# Nanobody mutations at the surface of an arsenate reductase

The target was arsenate reductase from Snodgrassella.

Target sequence: MSIRIYGISQCNTVKKARQWLIEQHISAEFIDLKKIPPTITDLQHWLTQIPKETLINSKGTTWRKLSADEKLNALSSNEAAINLMMNQPSVIKRPILVNNQRVLVGFDAQQYTEFLA

Starting nanobody, numbered sequentially along the chain: QVQLQESGGGLVQAGGSLRLSCAASERTSSIFGMGWFRQGPGKEREFAAAIEWGSGSTYYADSVKGRFTISRDNDKNTVYLQMNSLKPDDTAVYYCAAIGPDYDPDLEDPNEYAYWGQGTQVTVSS

Co-folded model of the target and the binder:
């Protein structure tokens, strides 16, 4: 069984999620999105379960600095969203928790409990 | 460890103005940004305004755009919220908050904020 958690190590929400996993004695591999951007295959898989409008952190500063045209393009298709997320991984909402084939975005302790049951 | 102290709340008539202040008790060189959240009677806490410490870029909830202005004074480790054209719906406890070192946080998400003040009451009478 291989559980992966993707994020940025200094993000407060990611710190909360990782600490929760430690307290529950759940072993998970941390993937730092700034060091190891996700592959096209990873993003395609995540998008089968998470809409692009949810997966993209539209409230973050990377997204807010994009032009109106860049925002419109990124949301025009999954392929355009993947291109943005590969080129600027900080735009991806975090953390991403992966257990086998299942994918969860964000951190909520109740959701984590149900997801990992 | 950063401690935040709000001031400037009070009672004001509709159409009036108030200026809130939030002072950090210690040096804040490792802060990504600071913001203001508010919680009205019977409502959830909601985002009002935020400022990035480095760039000075500002962000506002739609409900306050054009009426509220966030600013900072780096020398005093203080952020301000100038609130103009106040409405009864602006009645709330206003909380100052700060984001520690981070990469591309969601400035509107309270979960991104590591440090919180105790709140200051703003009451807008009709």

All structures and binding effects described here were computed, and none was tested experimentally.

## The CDR3 core and its flanks

In the first round, Y to V at position 103 and D to E at position 104 were predicted to disfavor complex formation relative to the starting design. In CDR3, Y103 had packed against the target's I8 and K34, while D104 had hydrogen-bonded to its T61, T62 and S90. The variant could not be placed reliably, and neither mutation could be blamed alone.

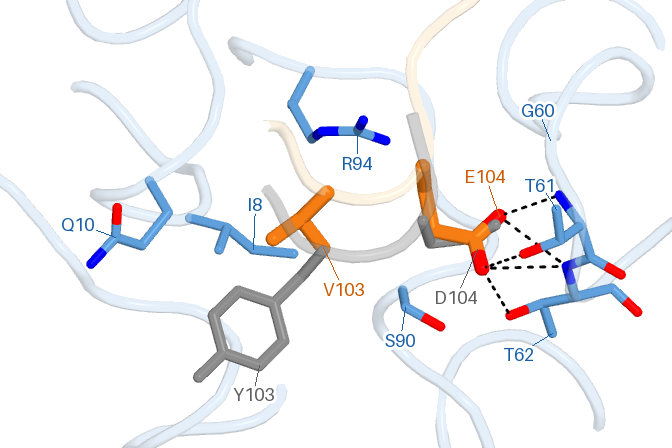
Y to V at 103 and D to E at 104 near target I8, T61, T62 and R94, with old side chains gray, new ones orange and target residues blue. In every panel, a dashed line is a polar contact in that particular model; the text counts only contacts that most of the models share.

E to D at position 108 appeared binding-neutral in the model. The shorter CDR3 side chain kept both salt bridges, to the target's K59 and R64, so either acid apparently suited this basic patch. The starting design was retained.

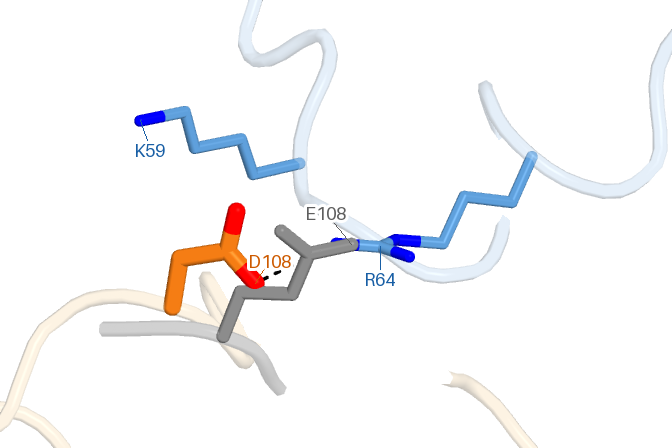
E to D at 108, beside target K59 and R64.

For D to S at position 106, the model indicated impaired binding. D106 had rested against the target's K59, and the variant's pose was uncertain. Removing a negative charge beside a lysine may have cost electrostatic attraction.

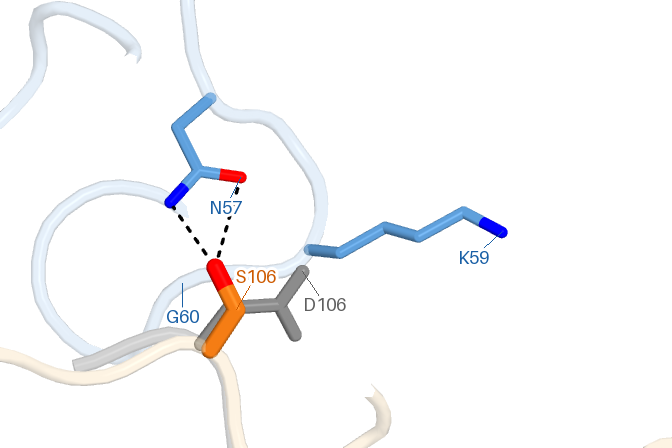
D to S at 106, near target N57, K59 and G60.

After P to H at position 105, the binder was expected to lose affinity. No dependable pose emerged. P105 had only grazed the target around G60, T61 and R94, so its value may have lain in stiffening CDR3.

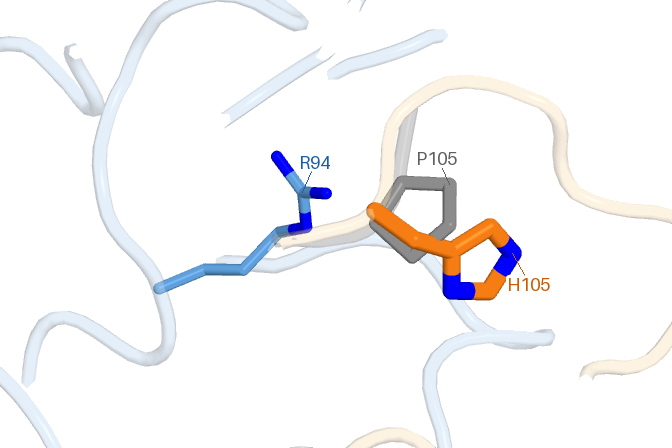
P to H at 105, near target R94.

Y to S at position 59, with P to N at position 105, was predicted to disfavor association. In CDR2, Y59 had packed on the target's R64. The variant's placement was unresolved, and although a second loss without P105 fitted a structural role for proline, the smaller side chain at 59 could also have contributed.

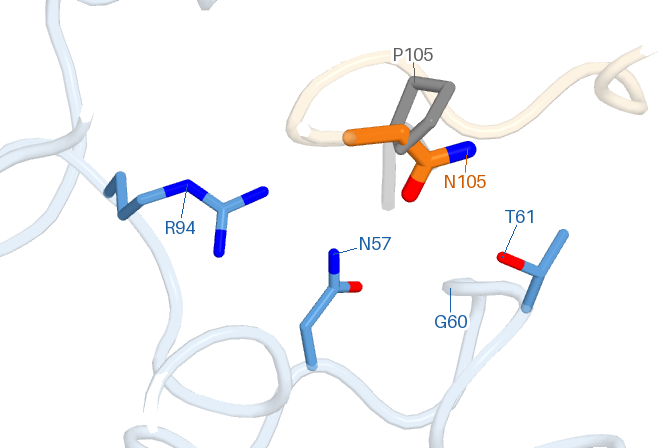
P to N at 105, near target N57, G60, T61 and R94.

D to F at position 104 and N to Y at position 111 seemed, by prediction, to hurt binding, and left the pose in doubt. Phenylalanine could not reproduce the hydrogen bonds from D104 to the target's hydroxyl groups, a plausible cost. N111 had made a backbone hydrogen bond with the target's N12, and its replacement was not assessed separately.

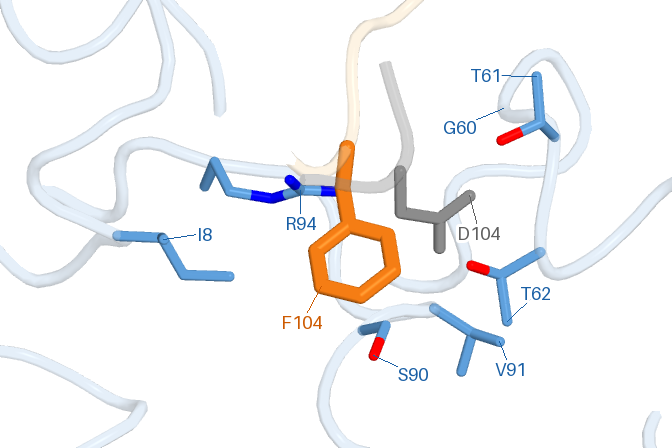
D to F at 104, among target T61, T62, S90 and R94.

## CDR2 and the contacts around target N12 and K59

For Y to V at position 59 and A to S at position 114, the model indicated improved binding. V59 still packed on the target's R64, and S114, like alanine, only brushed its N12. Elsewhere, the binder's E52 gained a hydrogen bond to T61 and a salt bridge to R64, and D102 gained a hydrogen bond to N12. The bridge from E108 to R64 was lost, as were hydrogen bonds from D104 and N111. The smaller valine may have allowed CDR2 to settle differently, although its effect was not isolated. Both mutations were carried forward.

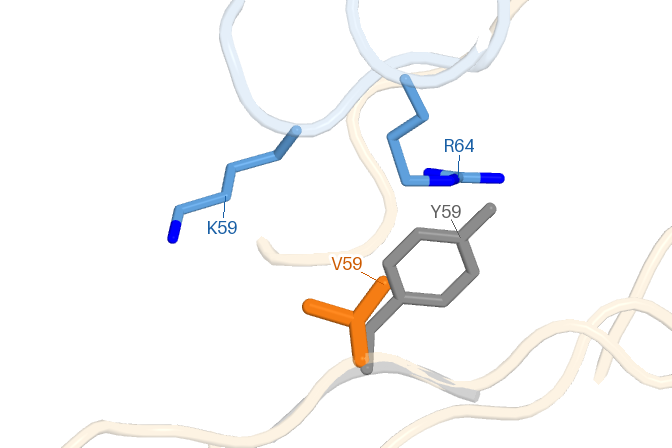
Y to V at 59, beside target K59 and R64, with the old binder laid onto the new pose.

After D to Y at position 102 and S to N at position 114, a large loss of affinity was expected, with no trustworthy pose. The binder's D102 had hydrogen-bonded to both the backbone and side chain of the target's N12, a fit that a bulky ring could have disrupted. A contribution from position 114 remained possible.

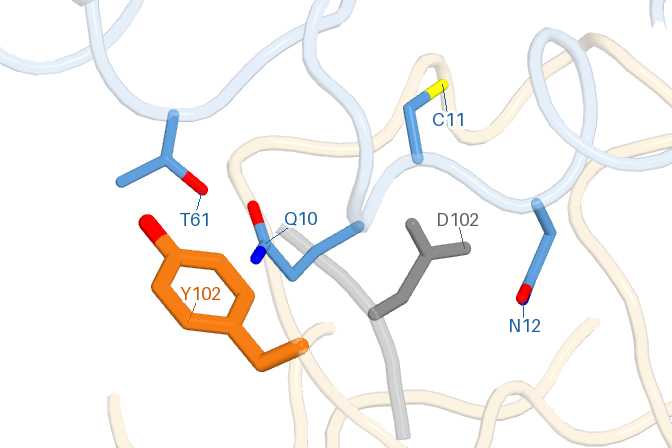
D to Y at 102, near target Q10, C11 and N12.

Relative to the best design so far, L to T at position 107 was predicted to disfavor complex formation strongly. The binder's L107 had made only slight contact with the target's K59 and R64, and the variant lacked a clear pose. Those contacts did not explain the size of the loss, though a small, polar side chain may have supported the loop poorly.

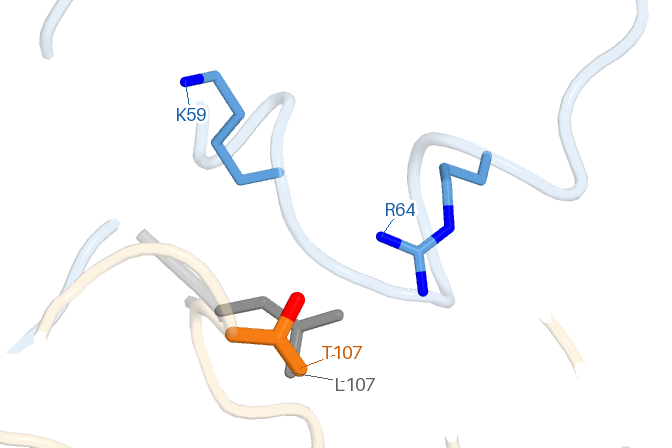
L to T at 107, near target K59 and R64.

D to E at position 104, with E to D at position 108, appeared to help binding in the model. E104 lacked aspartate's hydrogen bonds to the backbone of the target's T61 and T62, but still bonded to T62 and added a bond to S90. D108 packed on K59 without the former salt bridge. The binder's V59 also gained packing on K59, and E112 a backbone bond to T13, while E52 lost its bond to T61. This mixed exchange offered no single explanation, but both mutations were kept.

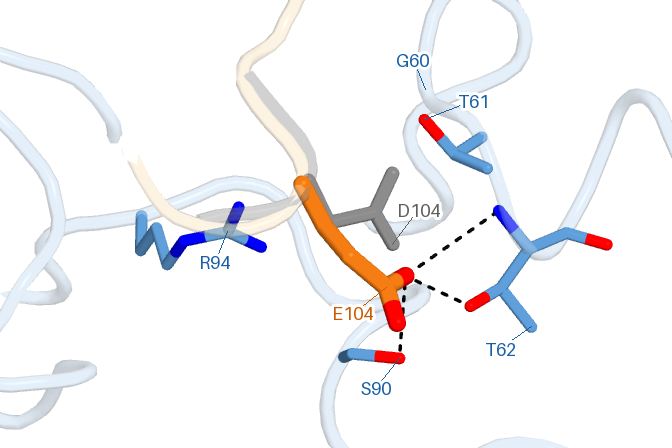
D to E at 104, among target T61, T62, S90 and R94.

For P to L at position 101 and D to S at position 108, the model indicated greatly impaired binding. L101 made a backbone hydrogen bond with the target's N12, which proline had hardly touched, and S108 still packed on K59. However, the binder's D106 lost a salt bridge to K93, and E112 lost backbone-mediated bonds to N12 and T13. Removing a proline and an acid together may have unsettled the wider loop.

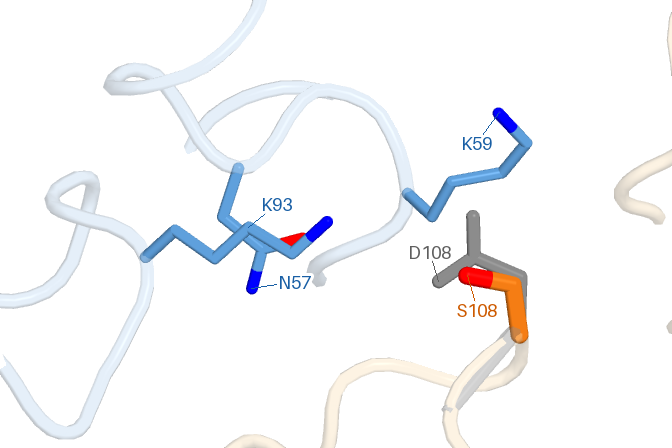
D to S at 108, near target N57, K59 and K93.

## Target R64, the threonine site and the T13 helix

After S to D at position 57 and Y to V at position 103, affinity was expected to stay about level. In CDR2, S57 had hydrogen-bonded to the target's R64, which D57 scarcely reached despite its complementary charge. V103 kept packing on I8 and Q10 but lost the contacts with K34 and R94, and E104 no longer packed on T61. Tyrosine thus seemed dispensable in this combination, but neither mutation was adopted.

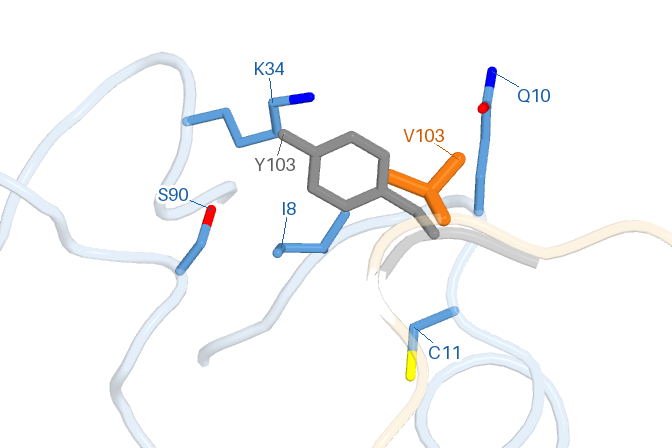
Y to V at 103, near target I8, Q10 and K34.

G to S at position 54 and E to D at position 104 were predicted to favor complex formation over the best design so far. Position 54, in CDR2, made no lasting target contact with either residue. The restored D104 regained hydrogen bonds to the backbone of the target's T61 and T62, kept those to T62 and S90, and packed on S90. The shorter acid plausibly fitted better, although an indirect effect of S54 could not be excluded. Both were carried forward.

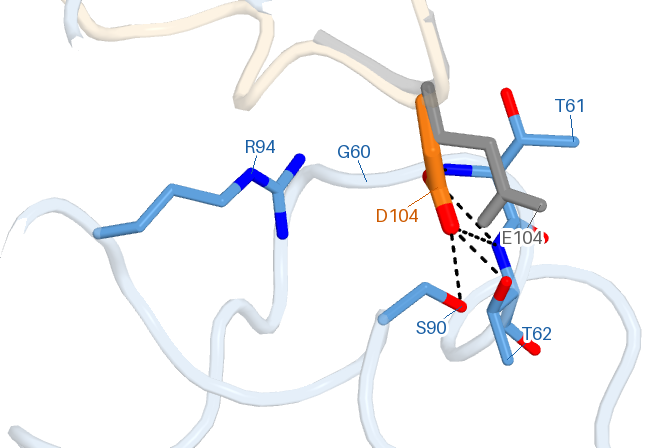
E to D at 104, among target T61, T62, S90 and R94.

S to D at position 57, with N to D at position 111, seemed to hurt predicted binding severely, leaving no reliable pose. The binder's N111 had packed on the target's T13 and K16 and hydrogen-bonded to the backbone of the target's F107. Since D57 had been tolerated in another combination, suspicion fell on D111, whose side chain could not donate a hydrogen bond as the amide could.

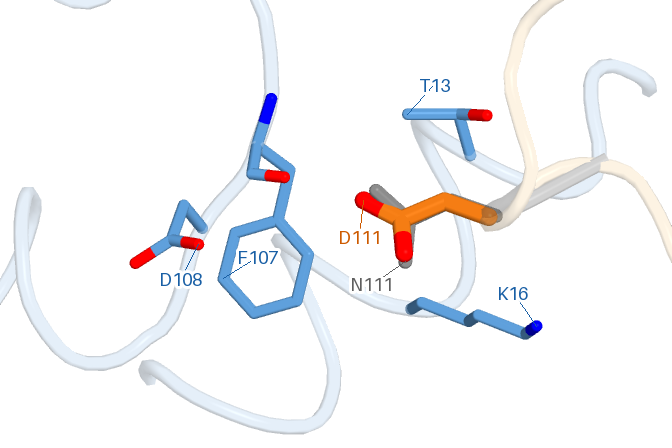
N to D at 111, near target T13, K16 and F107, with the variant laid onto the earlier design's pose.

For N to V at position 111 and S to L at position 114, the model indicated greatly impaired binding and gave no settled pose. Valine removed the same amide, while leucine added bulk where serine had only skimmed the target's N12. Either could have been responsible.

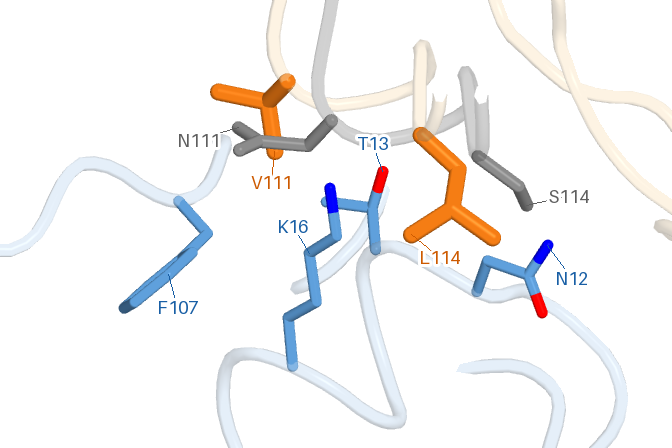
N to V at 111 and S to L at 114, near target N12, T13, K16 and F107.

After L to F at position 107, the binder was expected to gain affinity. Leucine had shared a backbone hydrogen bond with the target's K59, whereas phenylalanine packed against both K59 and R64. An aromatic face suits these long, positively charged side chains, and the benefit of a large nonpolar residue would also fit the earlier loss with threonine. The mutation was kept.

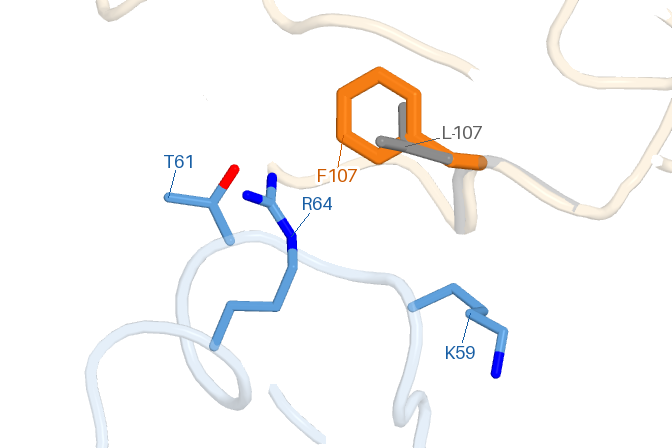
L to F at 107, beside target K59, T61 and R64.

## What the target asked of a binder

The best design overall had a confidently modelled interface and was predicted to bind far better than the start. It carried G to S at 54, Y to V at 59, L to F at 107, E to D at 108 and A to S at 114.

Final sequence: QVQLQESGGGLVQAGGSLRLSCAASERTSSIFGMGWFRQGPGKEREFAAAIEWSSGSTVYADSVKGRFTISRDNDKNTVYLQMNSLKPDDTAVYYCAAIGPDYDPDFDDPNEYSYWGQGTQVTVSS

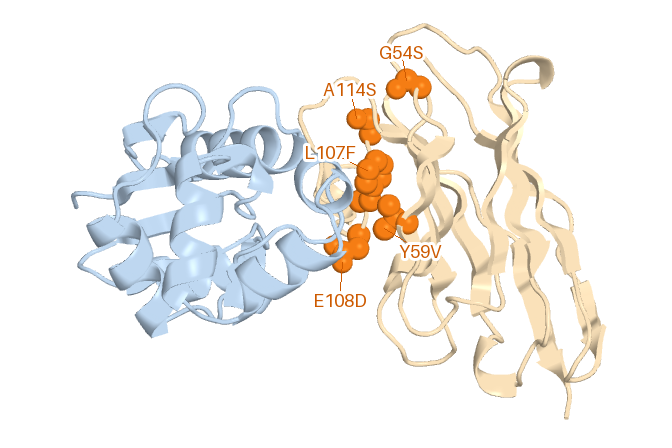
The final complex, with the target pale blue, the binder pale orange and side chains that differ from the start as orange spheres.

The predictions favored an acid-rich CDR3, with D104 bonded to the target's T61, T62 and S90, D102 to N12, and D106 to K93. Glutamate could also serve at 104 in one background. Around the target's K59 and R64, they favored an aromatic ring at 107, a compact hydrophobic residue at 59 and an acid at 108, supported by E52 and S57. Along the helix bearing N12, T13 and K16, they favored the amide of N111 and the hydrogen bonds of E112. Position 103 packed on the target's I8 and Q10 as either tyrosine or valine.

The clearest things to avoid, each predicted to weaken binding on its own, were histidine in place of P105, serine at 106 and threonine at 107. Paired mutations also argued, less directly, against aromatic residues at 102 or 104, replacement of P101 or N111, loss of the acid at 108, and added bulk at 114.